Student: The target is a DUF4258 domain-containing protein from a Methanophagales archaeon.

Its sequence is: MLTETIVDRFNREIRFTRERWDYIVSKRPIMSEYKNQFIDTIKEPELIKTSVYDPEVVLYYKHFKNILGGKYMVTVIKMNTDRFVLTGYISDRIKEGDVIWRKD

The starting minibinder is: MEKYGFVAEIEIYKDEKGEKKYKLTYPPKELPSGTFIYESVEADTEEEAKELIEKAKKVAKEYEKKHPDYKINDLIGSVNDGEDEEPFIINLN

This is the structural model for those sequences.
């Protein structure tokens, strides 16, 4: 997989490169088991927040029961004119504050 | 240019002893096999970390020159509290 474009639920094209996935897995090997959930979180997030340090960086959240007994997938995207995946990880929680969208 | 996201990363975290640490991960080296290799260095102080950030900017710019089909937007920074990352972008300029 060289370069992939994922369309999120808001019809925005987000670039996701093989290099970015390899980086994410190199940092957190467990992520290699959950690429489908990573992509699904971009397509159908449950909550979106901005980074407390950078308003151009957004975090998409989705809960998955099949990730380590129930955890959130977190997909981090740069949202400027060039939308692309920066990184991703698995977390027990969603930090409150700076939530810009939530699924009902 | 269809390949984005070759970046360096500076991570701010606390080690197992609770001491603040800084880790710089350089832009990847791509092997002929297509495998990406990521190398890191650590710094103990903010001043050392600033020096590493400037080195990372130079490395990123040189990588972009050698790979014209890649565009490296910015450096990724993050504050890691052991469970969550709060990422930010460090502009290359």
């Amino acid at each position: 997989m060289l370069t992939e474009t994922i369309v999120d639920r808001f019809n925005r094209e987000i670039r996701f490169t093989r290099e970015r996935w390899d980086y994410i897995v190199s940092k957190r090997p467990i992520m290699s088991e959950y690429k489908n959930q990573f992509i699904d979180t971009i397509k159908e997030p449950e909550l979106i927040k901005t980074s407390v340090y950078d308003p151009e960086v957004v975090l998409y959240y989705k809960h998955f029961k099949n990730i380590l007994g129930g955890k959130y997938m977190v997909t981090v995207i740069k949202m400027n004119t060039d939308r692309f995946v920066l990184t991703g990880y698995i977390s027990d929680r969603i930090k409150e504050g700076d939530v810009i969208w939530r699924k009902d | 240019m269809e390949k984005y996201g070759f970046v360096a990363e500076i991570e701010i975290y606390k080690d197992e002893k609770g001491e603040k640490k800084y880790k710089l991960t350089y832009p990847p080296k791509e092997l002929p096999s297509g495998t990406f290799i990521y190398e890191s260095v650590e710094a103990d102080t903010e001043e050392e970390a600033k020096e590493l950030i400037e080195k990372a900017k130079k490395v990123a710019k040189e990588y972009e020159k050698k790979h014209p089909d890649y565009k490296i937007n910015d450096l990724i920074g993050s504050v890691n509290d052991g469970e969550d990352e709060e990422p930010f972008i460090i502009n290359l300029n």

Tutor: All the structures and binding outcomes here are predictions from modelled complexes, not measurements.

Student: What does E85Y do? In the binder's fifth strand, E85 forms salt bridges with the target's K27 and R28 and meets its Y89 through packing and a backbone hydrogen bond.

Tutor: The variant ranks higher than the start, so the swap is kept. The binder shifts, and Y85 hydrogen-bonds to target K27 while resting against T87 and Y89. An aromatic ring may cover this patch better than a carboxylate, although the shift also separates the like charges of binder E83 and target D92.

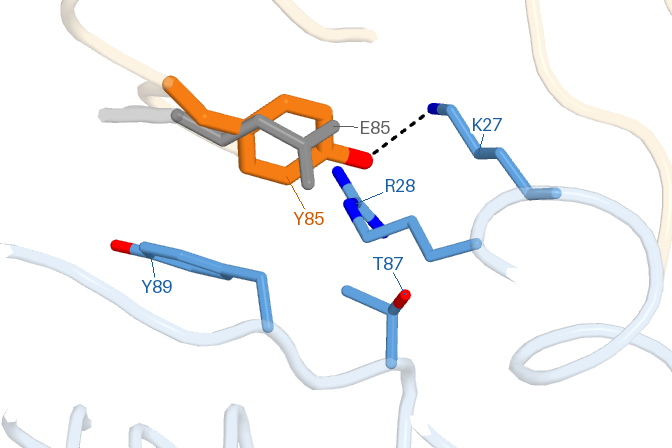
E85Y is shown with the old side chain in gray, the new one in orange and target K27, R28, T87 and Y89 in blue. Throughout, dashed lines are the polar contacts of just the one model drawn; the text counts only contacts that most of the models share.

Student: What if that tyrosine, beside target K27, T87 and Y89, gives way to histidine in Y85H?

Tutor: That is computed to be unfavorable, and Y85 stays. No reliable pose emerges, so it is only a guess that the smaller, more polar ring covers the patch poorly.

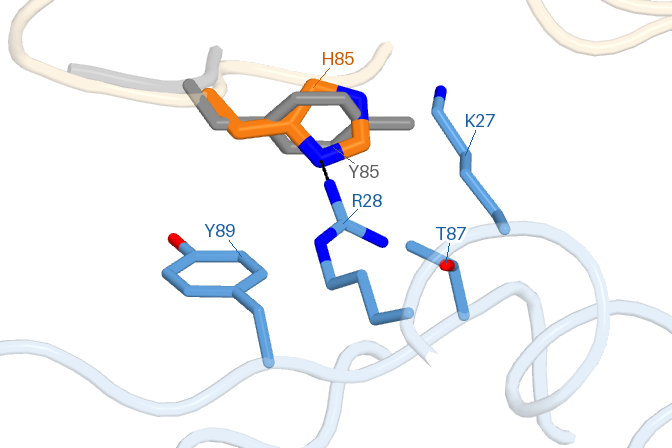
Y85H is shown with target K27, R28, T87 and Y89.

Student: Along the same strand, F88 lies against the target's Y53. How does F88M fare?

Tutor: It ranks lower than the best design so far. The binder's placement is uncertain, but flexible methionine may be a poor substitute for a flat ring next to tyrosine.

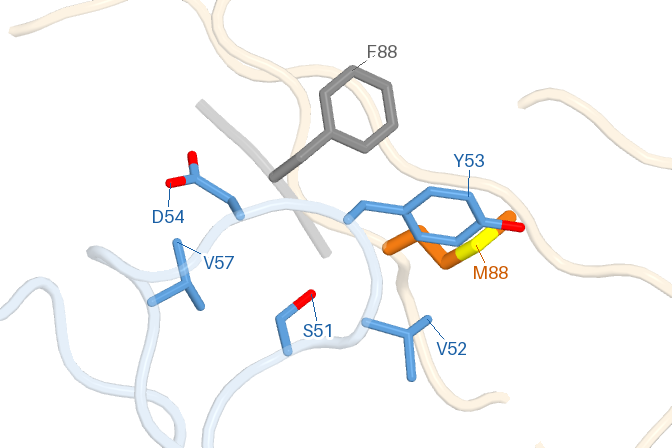
The F88M variant is laid onto the earlier design's pose, beside target S51, V52, Y53, D54 and V57.

Student: And E86L? Binder E86, also in that strand, touches target V52, Y53 and K95, forming a salt bridge with the lysine.

Tutor: The swap is computed to be unfavorable and is dropped. Leucine still reaches Y53 and K95, but gives up both the salt bridge and the contact with V52. Either loss could contribute.

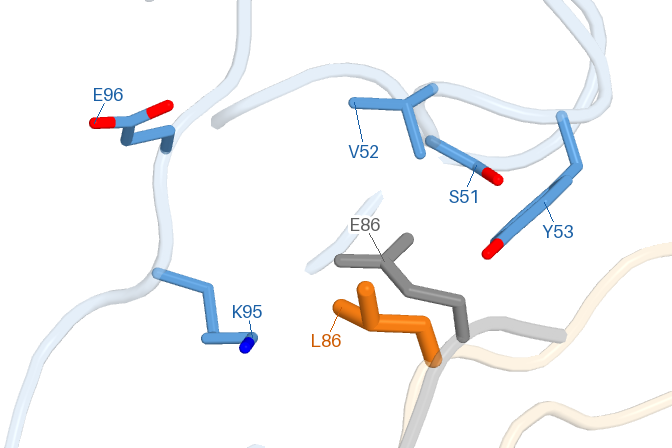
E86L is shown among target S51, V52, Y53, K95 and E96.

Student: Back at the binder phenylalanine beside target Y53, what about F88L?

Tutor: This variant ranks lower and has no dependable pose. Leucine and methionine are both hydrophobic, so the two results suggest that the shape or aromatic character of F88 matters too.

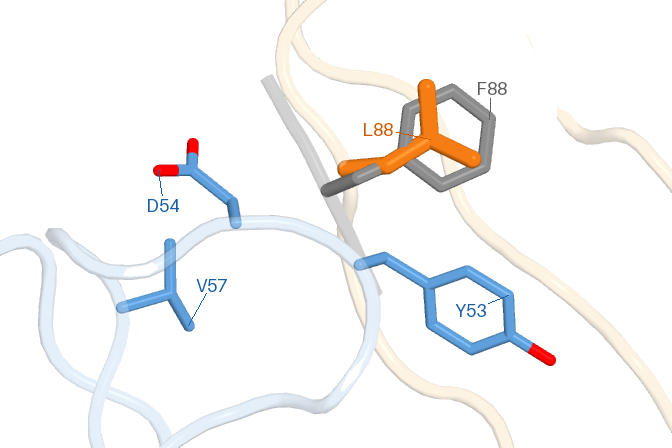
F88L is shown near target Y53, D54 and V57.

Student: Y38F removes a hydroxyl from the binder's third strand. Y38 hydrogen-bonds to target E19 and the backbone of E19 and Y23, and nestles against D22, Y23 and S26 in the same helix. What happens?

Tutor: The swap is computed to be unfavorable, so Y38 remains. The new contacts cannot be read with confidence, but phenylalanine cannot make the hydroxyl's hydrogen bonds, which is the likely cost.

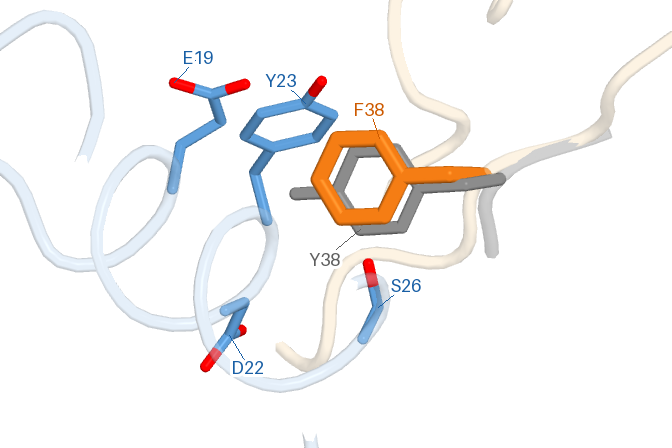
Y38F is shown with target E19, D22, Y23 and S26.

Student: E46, in the binder's first helix, has no consistent contact with the target. Does E46L matter?

Tutor: It ranks lower and is set aside. The complex has no clear arrangement, and interface contacts do not explain the result.

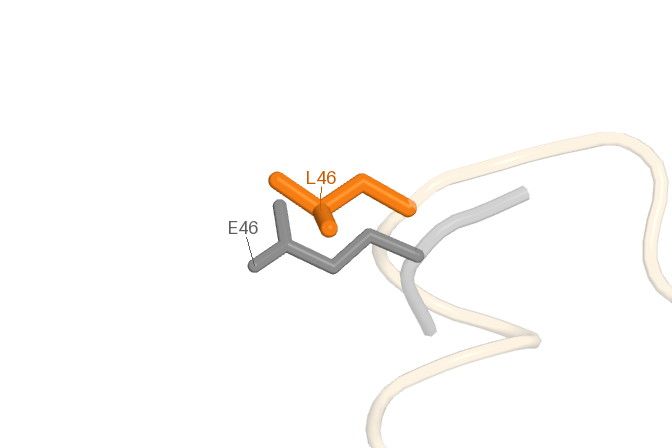
E46L is shown with no target residue close enough to draw.

Student: What about P28A, in the second strand, where the proline leans on target E19?

Tutor: It ranks far higher and becomes the best design so far. A28 itself makes no lasting contact, but the binder repositions. Its V7 and I76 reach target Y23 and its F88 reaches target D54, while some contacts go, including the backbone hydrogen bond from binder G34 to target R18. Proline restricts the backbone and lacks an amide hydrogen, so removing it may let the binder settle differently.

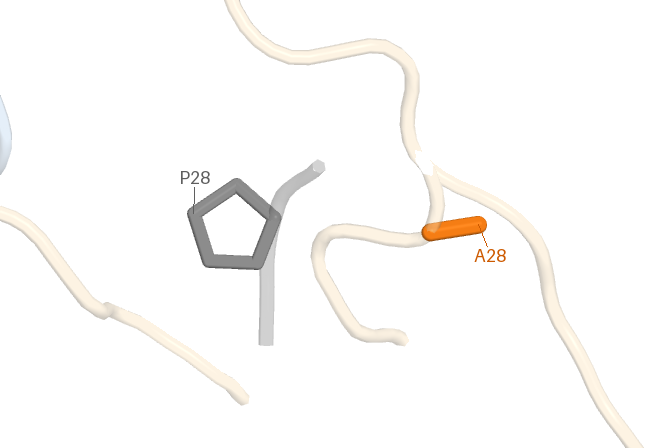
P28A is shown with the old binder laid onto the new pose and no target residue close enough to draw.

Student: Y63, in the binder's first helix, has no steady partner on the target. How does Y63F do?

Tutor: It is computed to be favorable and is carried forward. F63 meets the target's M1, a plausible match for a less polar ring. Backbone hydrogen bonds also appear from binder Y4 to target R15 and D82, and from binder F6 to target R20, though binder V7 and I76 lose some packing. Part of the benefit may therefore be indirect.

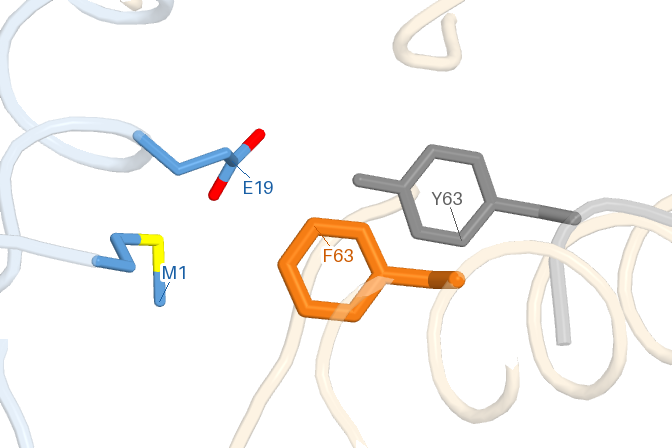
Y63F is shown with target M1 and E19.

Student: In the binder's opening loop, K3 only grazes target R15 and D82. What does K3R bring?

Tutor: The variant ranks lower, so K3 stays. The new arginine presses against target R15, bringing positive charges together. That repulsion may outweigh a salt bridge gained between binder D74 and target K78.

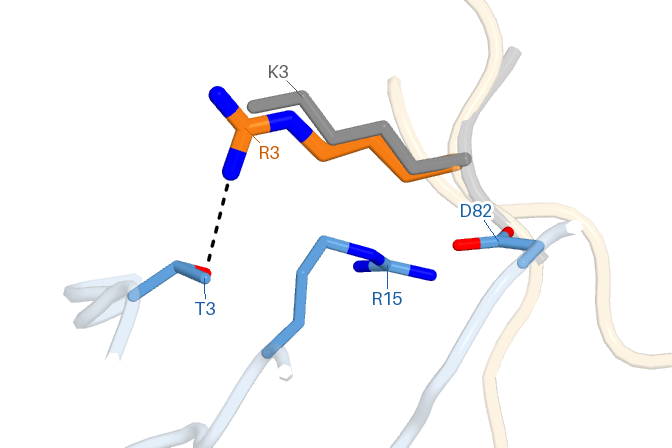
K3R is shown near target T3, R15 and D82.

Student: And E86I? Binder E86 now has salt bridges to target K49 and K95, a hydrogen bond to the V52 backbone, and packing with V52 and Y53.

Tutor: It ranks about the same, and E86 is retained. Isoleucine loses the polar bonds but keeps both V52 and Y53, whereas leucine loses V52. Its branched shape suits strands, and good packing may offset the missing charge, though the two swaps are made in different designs.

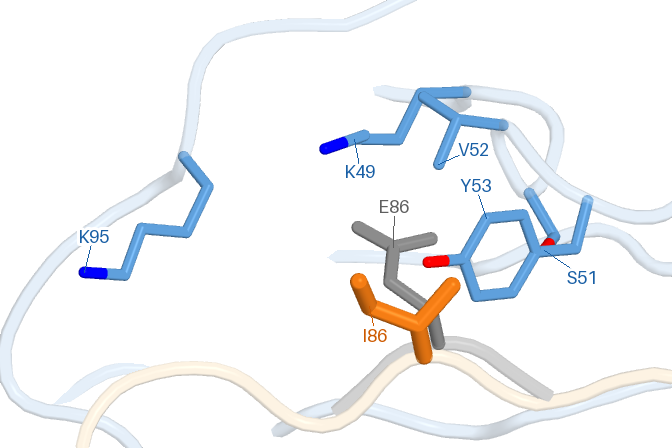
E86I is shown among target K49, S51, V52, Y53 and K95.

Student: What does Y38I do, with that tyrosine still hydrogen-bonded to the target helix and lying along its E19, D22, Y23 and S26?

Tutor: It is computed to be strongly unfavorable. Isoleucine merely brushes S26, while binder V7 loses target E19 and R20, and binder T35 loses its hydrogen bond to target R18. Taken with Y38F, this suggests that both the ring's reach and its hydroxyl anchor the region.

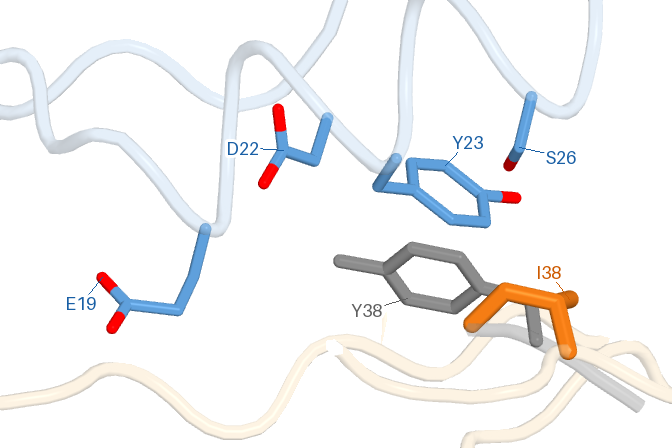
Y38I is shown with target E19, D22, Y23 and S26.

Student: Binder S33 sits in a loop, just within reach of target R18. What about S33D?

Tutor: The ranking is essentially unchanged, and the swap is not kept. Aspartate also only skims R18 and forms no salt bridge, so a nearby opposite charge seems insufficient.

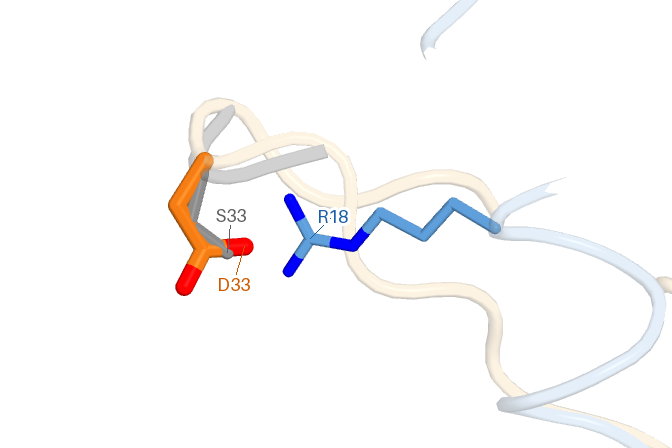
S33D is shown beside target R18.

Student: In the binder's first strand, A8 makes faint contact with target R20. How does A8G fare?

Tutor: It ranks far lower. G8 has no stable contact, and the neighboring F6 and V7 lose their backbone hydrogen bonds to target R20. Glycine probably loosens a stretch of backbone that needs to hold its shape.

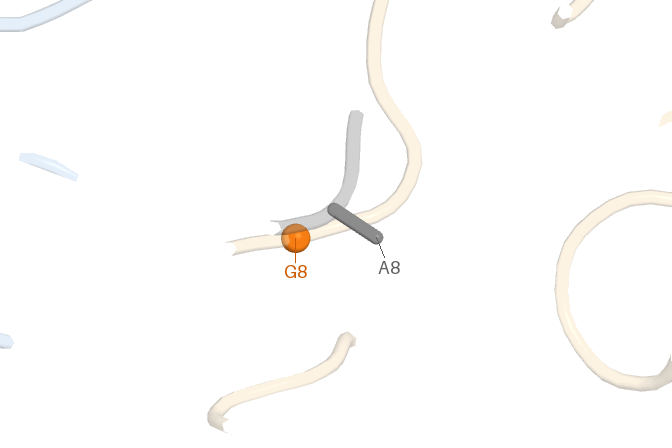
A8G is shown with no target residue near enough to draw.

Student: What about K3V, replacing the loop lysine that lightly touches target R15 and D82?

Tutor: It is computed to be roughly neutral, and K3 remains. Valine sits against target R15 and F84 without adding a like charge. Binder E2 gains a backbone hydrogen bond to R15, but binder Y4 loses its backbone bonds to R15 and D82, and binder Y70 loses its hydrogen bond to target T3. The gains and losses may simply cancel.

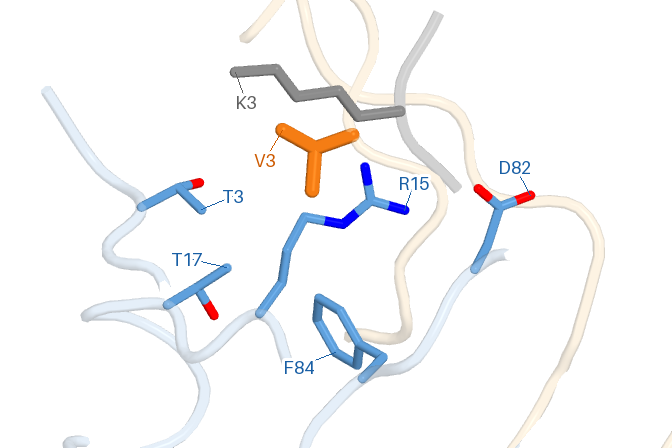
K3V is shown with target T3, R15, T17, D82 and F84.

Student: F6A trims a nearby loop residue. F6 rests on target K78, F84 and L86, besides its backbone bond to R20. What is the result?

Tutor: The swap is computed to be favorable, giving a new best design so far. A6 loses the packing but keeps the backbone bond. Binder D74 gains a salt bridge to target K78, and binder Y4 and F63 gain packing with target D82 and E19, respectively. Perhaps the bulky ring keeps other contacts from settling.

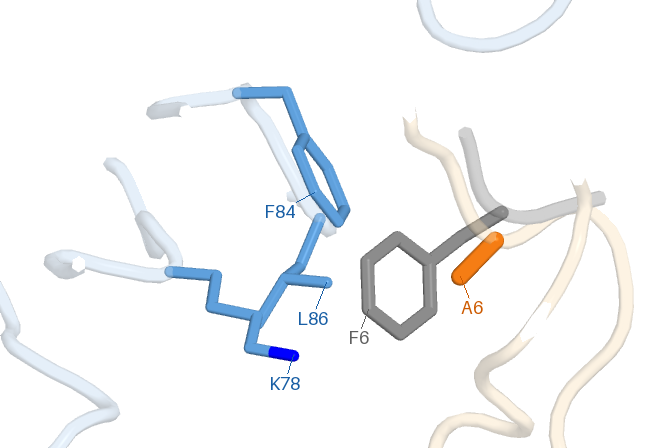
F6A is shown with target K78, F84 and L86.

Student: With A6 in place, and binder A8 still at the edge of target R20, what does A8G do now?

Tutor: The variant ranks lower, though by less than before, and A8 stays. Glycine only skims target E19 and R20. Binder V7 again loses its backbone bond to R20, and binder Y38 loses its hydrogen bond to the backbone of target Y23. Extra backbone flexibility would fit both glycine results.

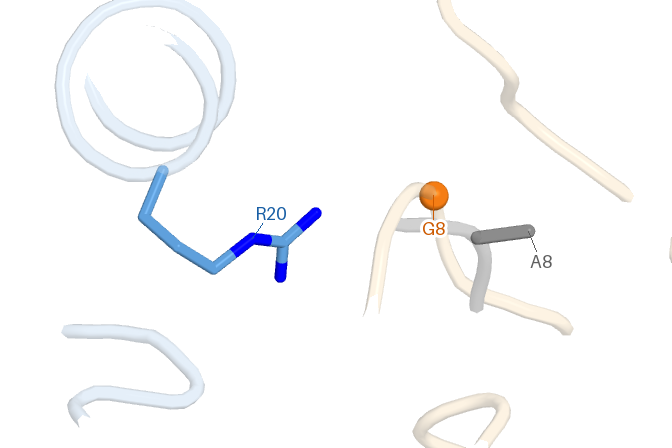
A8G is shown beside target R20.

Student: Which design is best overall?

Tutor: The one carrying E85Y, P28A, Y63F and F6A. It ranks far higher than the start, and its interface is predicted with confidence.

Its sequence is: MEKYGAVAEIEIYKDEKGEKKYKLTYPAKELPSGTFIYESVEADTEEEAKELIEKAKKVAKEFEKKHPDYKINDLIGSVNDGEDYEPFIINLN

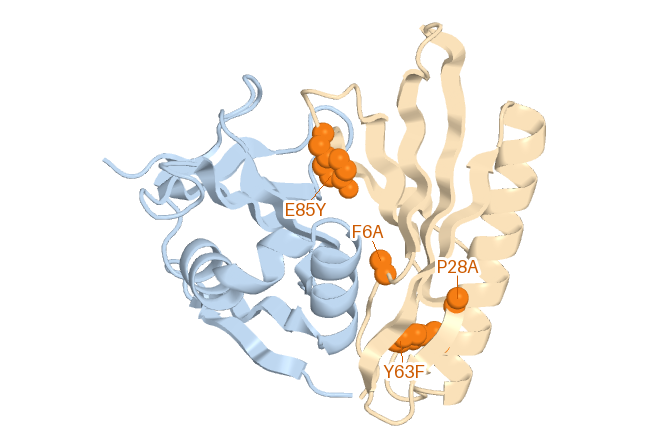
The final complex is shown with the target in pale blue, the binder in pale orange and the side chains that differ from the start as orange spheres.

Student: What does this target want from a binder?

Tutor: The predictions favor tyrosine at binder position 38, with its ring along the target helix and its hydroxyl bonded to E19 and the helix backbone. They also favor a closely fitted fifth strand, with tyrosine at 85 against target T87 and Y89, and phenylalanine at 88 against target Y53 and D54. At 86, glutamate pairs with target K49 and K95, though isoleucine does about as well.

Elsewhere they favor alanine over proline at 28, phenylalanine at 63 beside target M1, and alanine at 6 and 8, around the backbone that bonds to target R20. They argue against glycine at 8, arginine at 3 next to target R15, leucine at 46 or 86, and the substitutes tried for the rings of Y38, Y85 and F88.